Researcher: Which part of the target does the binder cover? The target is a toxin from Caulobacter, possibly one domain of a longer protein, and the binder is a minibinder of 84 residues.
Target sequence: MSRLAFRPLARKDLRDIWNYSHDRWGAKRADDYASGLNKLLKRLAAGPSLGEACGHVRDGYRRHPSGSHMIYYRLADRGIEVVRILHQQMDPGSRL
Starting binder: MLEELASAAEEVAAPDNARILRRLKRAVRRAGGRLSKRVRQSLQYAAFLMRSLGPEDEEDADPETRRRIRRARRLARRVKRELA

Predicted complex (target, then binder):
């Protein structure tokens, strides 16, 4: 079975994205956006090669876009560990 | 129902989320049925998290945890309807 683990900052990232979306667009839009993000995370846990290697940012890290955000993760024993979920306009080098 | 959701969410949450959910449970209990905007939003997020649990989360769990997950999801769907 694949594992989907989150670093503490990644959990905060998801919560912040949901809250921001809720404040801007309401609960339905926040749920829809975050659900898409969560479904992709589960797919990445089951098939970590779906994202692209981003060793130029950090050795061993991979990434995959979801809407306006980029998921940064690494391979773990039977799945992935989500490192951060950053807006695509943010510089990953300063936040990873 | 709302306090029950927070408790059910705490039981199945990852450790990092459990502290936040314990605070949410206390806030719901203190409010006595009249919820601030912030508490309502936190409950909506907790319900989203519980609805996000799927078959893979149940398949890795022992029978007691599977029951807790299914209960949490049912409560989350009710809360979504009530807070909509």
């Amino acid at each position: 079975m694949s594992r989907l683990a989150f670093r503490p900052l990644a959990r905060k990232d998801l919560r912040d994205i949901w809250n921001y979306s809720h404040d801007r667009w309401g609960a339905k839009r926040a749920d829809d956006y975050a659900s898409g993000l969560n479904k992709l995370l589960k797919r990445l846990a089951a098939g970590p090669s779906l994202g692209e290697a981003c060793g130029h940012v950090r050795d061993g890290y991979r990434r995959h876009p979801s809407g306006s955000h980029m998921i940064y993760y690494r391979l773990a024993d039977r799945g992935i560990e989500v490192v951060r979920i950053l807006h695509q306009q943010m510089d990953p080098g300063s936040r990873l | 129902m709302l306090e029950e959701l927070a408790s059910a969410a705490e039981e199945v949450a990852a450790p990092d989320n459990a502290r936040i959910l314990r605070r949410l449970k206390r806030a719901v209990r203190r409010a006595g049925g009249r919820l601030s905007k912030r508490v309502r939003q936190s409950l909506q997020y907790a319900a989203f998290l519980m609805r996000s649990l799927g078959p893979e989360d149940e398949e890795d769990a022992d029978p007691e945890t599977r029951r807790r997950i299914r209960r949490a999801r049912r409560l989350a769907r009710r809360v979504k309807r009530e807070l909509a």

Modeller: It covers a mostly helical surface, running from P8 to K42 of the target, with M1 in a loop at one edge. W18 offers a broad aromatic surface, with H22 close by. R11, R15 and K42 bring positive charge, D23 and D31 bring negative charge, and A27 and A34 are small. The binder meets this surface mainly with its helix 3, where Q41, Q44, Y45, F48, R51 and S52 recur every three or four residues and so share one face. D16 on helix 2 packs against the target's R11, while E56 and E59 on helix 4 reach K42 and M1. Structures and outcomes alike are computed here, and no experiment has tested them.

Researcher: Trial 1 is R51->Y, on helix 3 of the binder. Is this predicted to be a worse binder than the baseline?

Modeller: Yes, it is predicted to bind worse, so the starting design remains the baseline. R51 forms a salt bridge with the target's D31. The model can't place Y51 reliably, so its new contacts can't be read. A likely reason for the loss is charge: tyrosine is neutral and can't replace arginine as a partner for an aspartate.

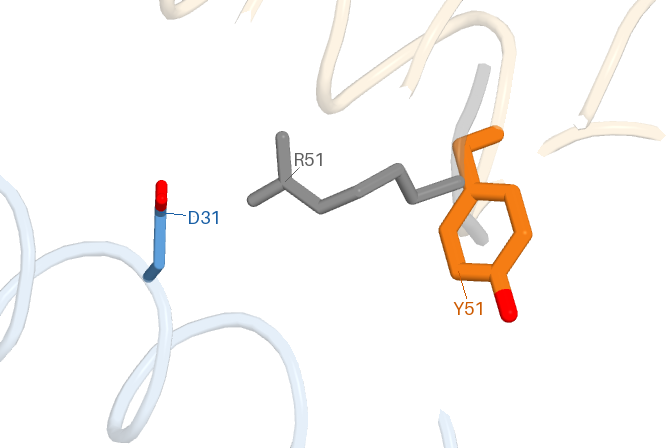
Close-up of R51->Y, with the old side chain in gray, the new one in orange and the target's D31 in blue. Throughout, dashed lines are the polar contacts of just the one model drawn; some don't hold up in repeat predictions, and the text doesn't count them.

Researcher: Trial 2 moves one residue along, to S52->L. What does it do to the predicted interaction with the target?

Modeller: It loosens the interaction, by the model's estimate, and the replacement is dropped. In the baseline, the backbone of S52 hydrogen-bonds to the target's K42. Leucine has a backbone too, so the change of side chain doesn't remove that option outright. The position of L52 is uncertain in the prediction; perhaps its larger, greasy side chain fits less well where a small polar one sat.

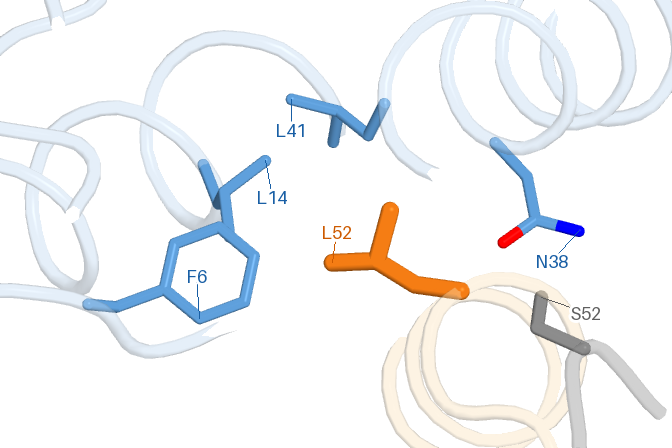
Close-up of S52->L, with the target's F6, L14, N38 and L41 drawn.

Researcher: Trial 3 is Y45->S, in the middle of helix 3. Would it disrupt the predicted binding?

Modeller: Yes, binding is predicted to be badly disrupted, and Y45 stays. The Y45 ring packs against R15 and W18 of the target. S45 has no dependable placement in the model. Serine is small and has no ring, so the probable cost is the broad contact that tyrosine makes with those two large side chains.

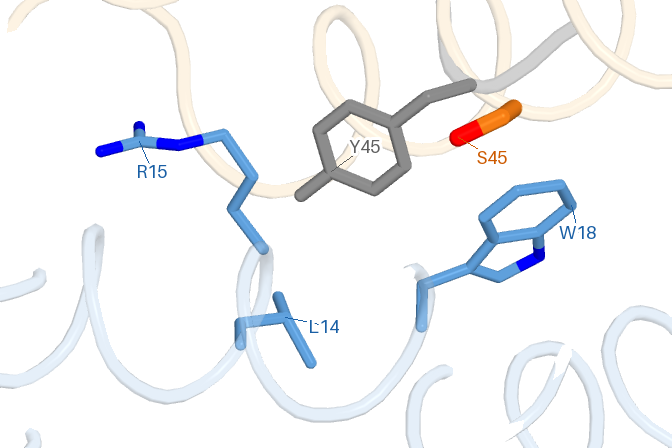
Close-up of Y45->S, with the target's L14, R15 and W18 drawn.

Researcher: Trial 4 is S42->A, also on helix 3. Is the binder worse than the baseline with it, according to the model?

Modeller: No, it is predicted to bind better, and S42->A is carried forward into the baseline. Yet S42 has no lasting contact with the target, and neither does A42. The interface contacts therefore don't explain the gain. Alanine does favor helices more than serine does, so a steadier helix 3 is possible, but nothing here tests that.

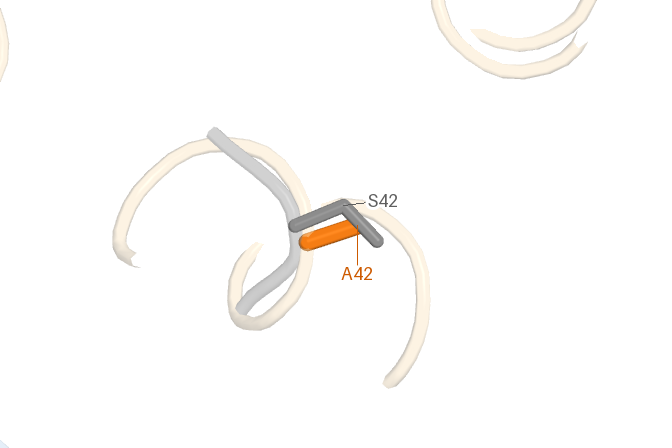
Close-up of S42->A, where no target residue is close enough to be drawn.

Researcher: Trial 5 is N17->H, on helix 2. What does it do to the modelled interaction?

Modeller: It loosens it, so the baseline keeps N17. That asparagine only grazes the target's R11 and R15, whereas H17 packs against R11. The added contact doesn't bring a better prediction. Histidine can carry positive charge, which may sit poorly beside two arginines. Elsewhere, the binder's F48 also loses its packing against the target's D31.

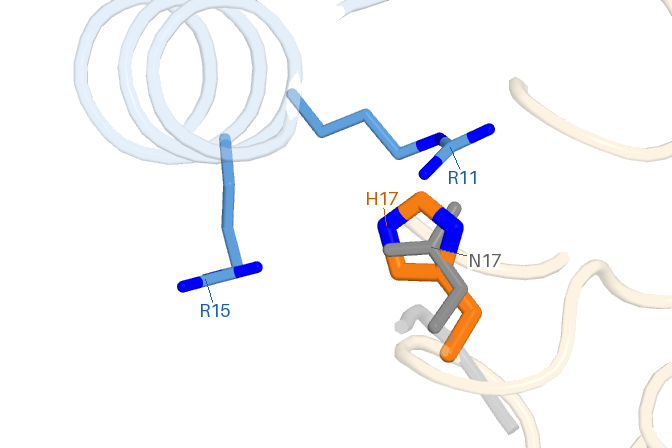
Close-up of N17->H, with the target's R11 and R15 drawn.

Researcher: Trial 6 is Q44->T, back on helix 3. Would this disrupt binding in the prediction?

Modeller: Yes, the predicted disruption is large, and Q44 is kept. Q44 lies against the target's W18 and hydrogen-bonds to H22. With threonine, the model gives no clear position for the side chain. Threonine is polar as well, but shorter, so it probably can't cover the tryptophan and reach the histidine as glutamine does.

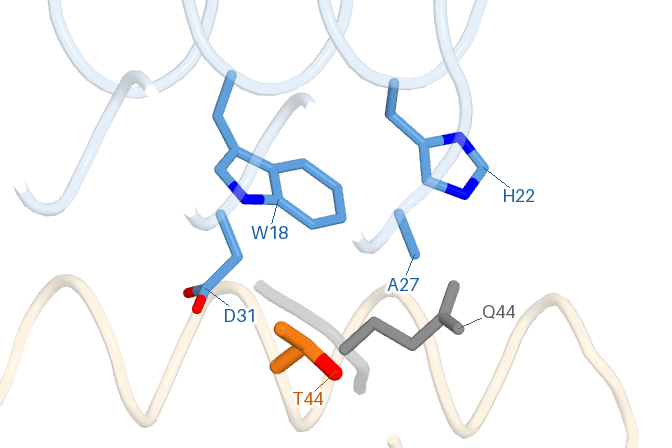
Close-up of Q44->T, with the target's W18, H22, A27 and D31 drawn.

Researcher: Trial 7 is L5->F, on helix 1. Is it expected to be a worse binder than the baseline?

Modeller: No, it is expected to bind much better, and L5->F joins S42->A in the baseline. Neither L5 nor F5 makes a steady contact with the target, so the large gain isn't explained by anything this residue touches there. Any benefit would have to be indirect, and the contacts don't show how.

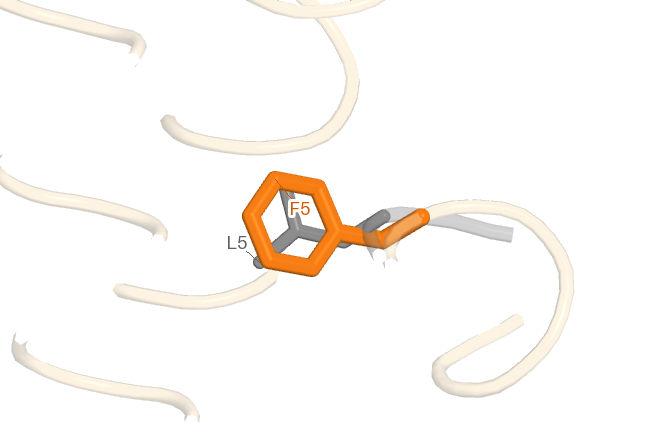
Close-up of L5->F, where no target residue is close enough to be drawn.

Researcher: Trial 8 returns to N17->H, now on the baseline that contains F5. What does it do to the predicted interaction this time?

Modeller: It loosens the interaction again, and N17 stays. The local change is the same: a residue that only skims R11 and R15 of the target gives way to a histidine packed against R11. This time no other contact is lost, so the damage at F48 isn't needed for a worse prediction. Possible positive charge beside the arginines remains a reasonable, unproven explanation.

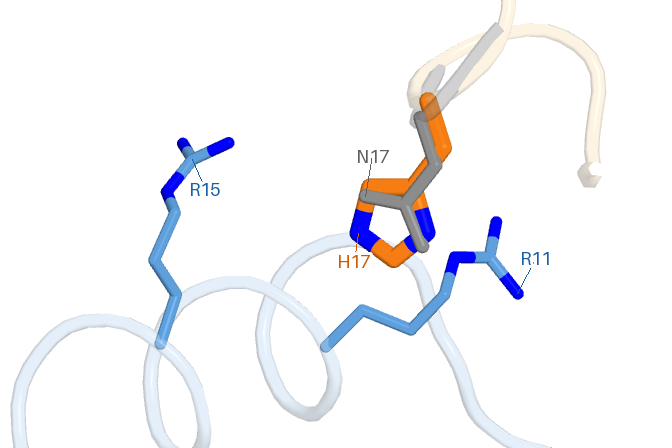
Close-up of N17->H on the newer baseline, with the target's R11 and R15 drawn.

Researcher: Trial 9 is F48->Y, on helix 3. Tyrosine keeps the ring and adds a hydroxyl. Would it disrupt the modelled binding?

Modeller: Yes, binding is predicted to be weaker, and F48 is retained. F48 packs against W18, D31, A34 and S35 of the target. Y48 keeps the packing on W18, D31 and A34, and its side chain gains hydrogen bonds to the backbone of A34 and S35. Against that, the binder's S52 loses hydrogen bonds to N38 and K42, and E56 no longer packs on K42. The added polar group may be hard to fit among these contacts without disturbing its neighbors.

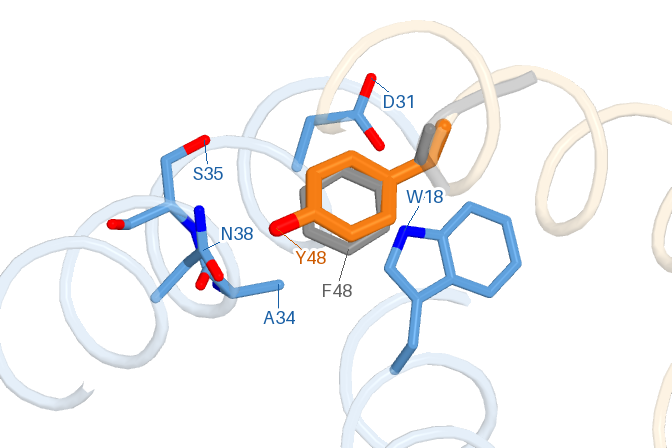
Close-up of F48->Y, with the target's W18, D31, A34, S35 and N38 drawn.

Researcher: Trial 10 is Y45->A. Is the binder predicted to be worse than the baseline with alanine there?

Modeller: Yes, much worse, and Y45 stays in place. In the current baseline its side chain hydrogen-bonds to the backbone of the target's R15, as well as packing on R15 and W18. A45 can't be placed with confidence. Like serine in trial 3, alanine is small and lacks the ring, which fits the idea that this position needs aromatic bulk.

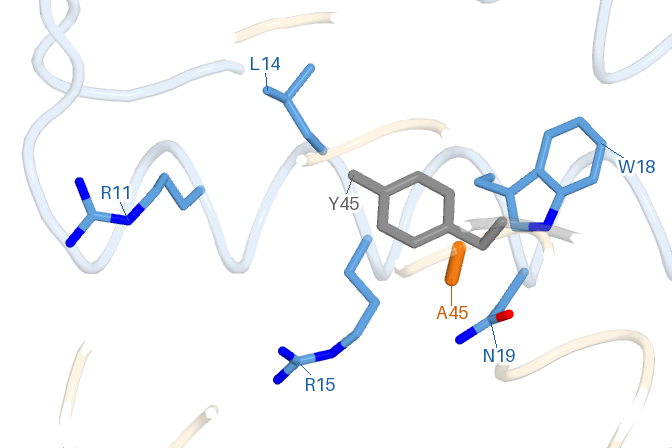
Close-up of Y45->A, with the target's R11, L14, R15, W18 and N19 drawn.

Researcher: Trial 11 is E3->F, near the start of helix 1. What does the model say it does to the interaction?

Modeller: It loosens it severely, so E3 is kept. E3 has no steady contact with the target and F3 gains none, but the whole binder shifts in the predicted complex. A14 no longer packs on the target's R11, D16 loses its salt bridge with R11, and Y45 loses its hydrogen bond to the backbone of R15. Those losses fit the outcome, though they don't show why a change at this position moves the binder.

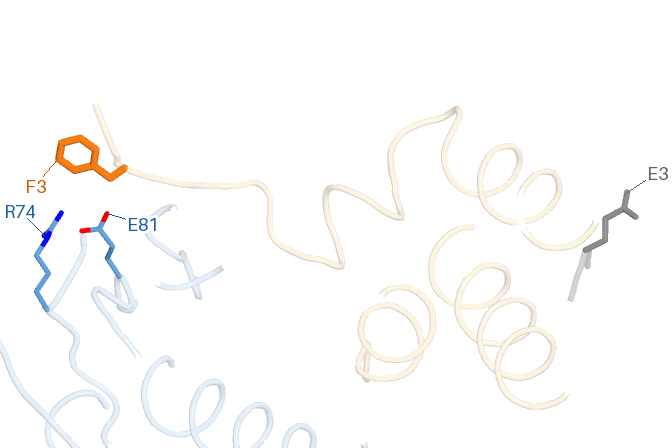
Close-up of E3->F, with the old binder laid onto the new pose and the target's R74 and E81 drawn.

Researcher: Trial 12 is A14->I, in the loop before helix 2. Would it disrupt binding, as predicted?

Modeller: Yes, strongly, and the baseline keeps A14. Both alanine and isoleucine pack on the target's R11, so that contact survives. What disappears is the hydrogen bond from the Y45 side chain to the backbone of R15. Isoleucine is considerably bulkier, and it may push the binder slightly out of place.

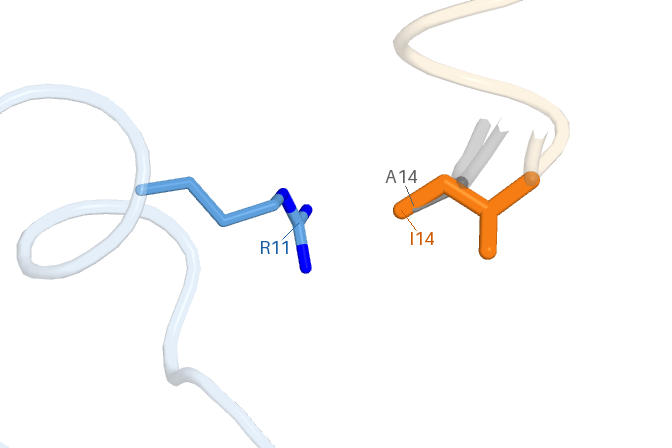
Close-up of A14->I, with the target's R11 drawn.

Researcher: Trial 13 is E59->H, on helix 4. Is this a worse binder than the baseline in the prediction?

Modeller: No, it is predicted to bind about equally well, and without a gain it isn't adopted. E59 makes only slight contact with the target's M1, while H59 packs against it. The fuller contact brings no visible benefit, which suggests that this edge contributes little.

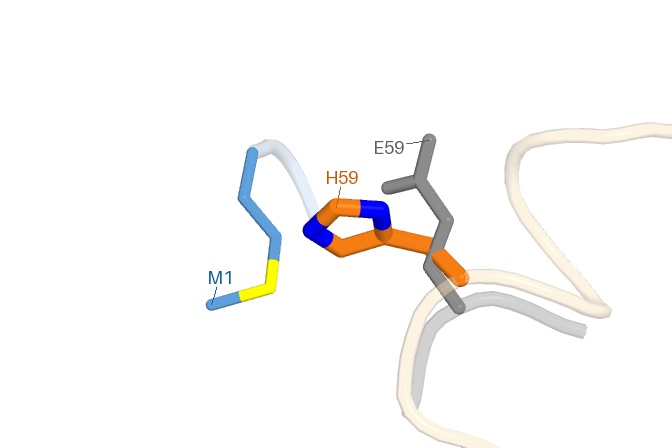
Close-up of E59->H, with the target's M1 drawn.

Researcher: Trial 14 is Q41->L, on helix 3. What does it do to the predicted interaction?

Modeller: It loosens it greatly, so Q41 remains. Q41 packs on W18 and H22 of the target and hydrogen-bonds to N19, H22 and D23. L41 keeps only the packing on H22. Leucine's side chain is similar in size but can't form hydrogen bonds, and losing that polar network is the likely cost.

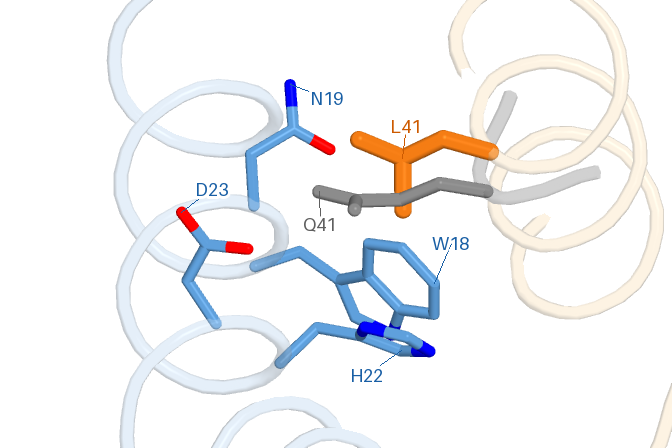
Close-up of Q41->L, with the target's W18, N19, H22 and D23 drawn.

Researcher: Trial 15 is E82->R, near the end of helix 5. Would it disrupt the modelled binding?

Modeller: No, it is predicted to enhance binding, and E82->R enters the baseline beside S42->A and L5->F. The replacement reverses a charge, but neither E82 nor R82 has a steady contact with the target. The interface gives no reason for the improvement.

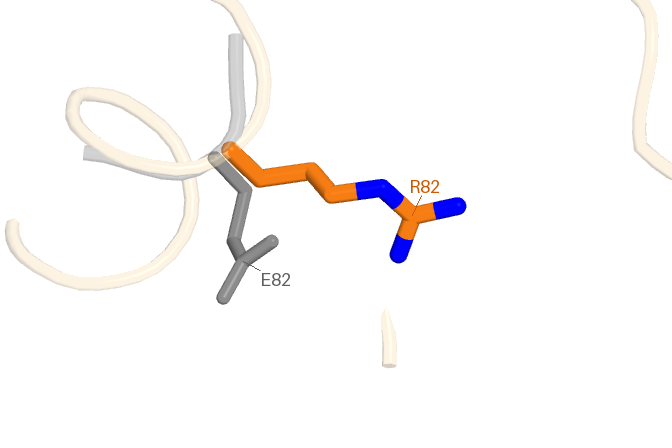
Close-up of E82->R, where no target residue is close enough to be drawn.

Researcher: Trial 16 is Q41->Y. Is the binder expected to be worse than the baseline with tyrosine there?

Modeller: Yes, far worse, and Q41 is kept. The glutamine's contacts are those described in trial 14, and the model has no settled position for Y41. Tyrosine can form hydrogen bonds, but it is larger and lacks glutamine's amide group. Together with the leucine result, this suggests that the position needs both the polarity and the size of glutamine.

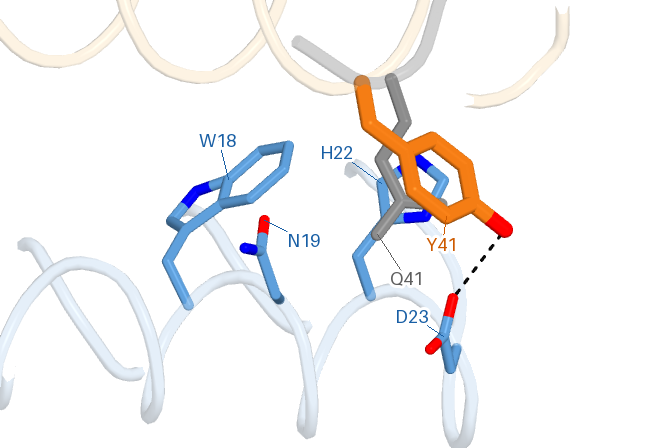
Close-up of Q41->Y, with the target's W18, N19, H22 and D23 drawn.

Researcher: Trial 17 is F48->R. What does it do to the interaction, as modelled?

Modeller: It loosens it drastically, and F48 stays. The phenylalanine packs on W18, D31, A34 and S35 of the target, while R48 gets no reliable placement. Arginine could in principle pair with D31, but it gives up the apolar ring. The poorer predictions for both tyrosine and arginine fit a position that prefers a side chain without polar groups.

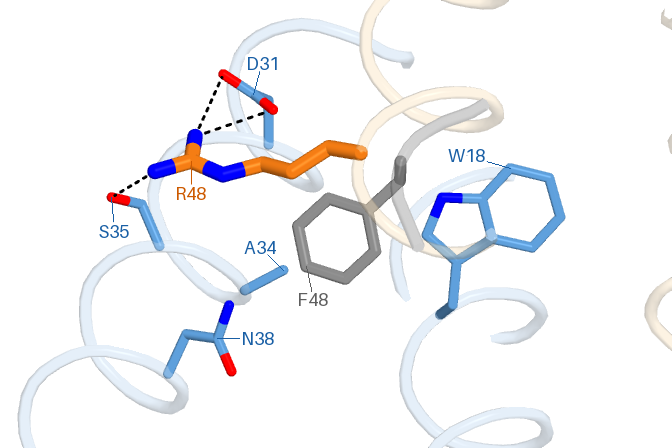
Close-up of F48->R, with the target's W18, D31, A34, S35 and N38 drawn.

Researcher: Trial 18 is N17->Q, on helix 2. Would this disrupt predicted binding?

Modeller: No, binding looks undisturbed in the model, though it isn't improved, so N17 stays. In the current baseline N17 hydrogen-bonds to the target's R15, while Q17 packs on R11 instead. Both side chains are neutral amides, which may be why this swap is tolerated and histidine is not.

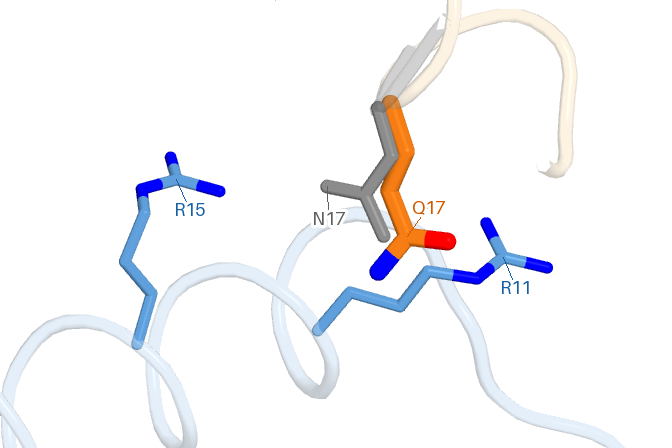
Close-up of N17->Q, with the target's R11 and R15 drawn.

Researcher: Which design is the best overall, then?

Modeller: The best is the starting design with S42->A/L5->F/E82->R, predicted to bind far better than the start.
Final binder: MLEEFASAAEEVAAPDNARILRRLKRAVRRAGGRLSKRVRQALQYAAFLMRSLGPEDEEDADPETRRRIRRARRLARRVKRRLA

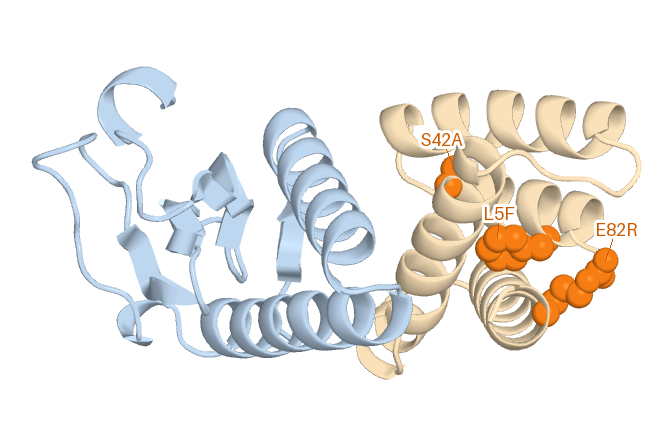
The whole final complex, with the target in pale blue, the binder in pale orange and the side chains that differ from the start as orange spheres.

Researcher: What does this target want from a binder?

Modeller: The predictions favor a helix laid along the target's W18, with each position suited to its neighbors. Facing W18 and H22, they favor glutamine at 41 and 44: leucine and tyrosine fail at 41, and threonine fails at 44. Position 45 calls for a large aromatic side chain against R15 and W18, since serine and alanine both do much worse. Position 48 favors phenylalanine over W18, D31, A34 and S35; even tyrosine's single hydroxyl is a cost, and arginine is a greater one.

Charge matters around that core. A positive side chain at 51 suits D31, although tyrosine is the only alternative tried. D16 and E56 form salt bridges with R11 and K42 in the final model, but neither was varied, so their importance is inferred from contacts alone. Near R11 and R15, position 17 accepts a neutral amide and does worse with histidine. Small residues look safer at 14 and 52, where isoleucine and leucine did worse. Position 59, beside M1, seems permissive.

The three retained replacements all lie away from the target. Each was predicted to help when added, but the contacts don't say why, so they support testing positions outside the interface rather than a rule about which residue to put there. E3->F is the caution: a residue that touches nothing on the target can still shift the whole predicted pose.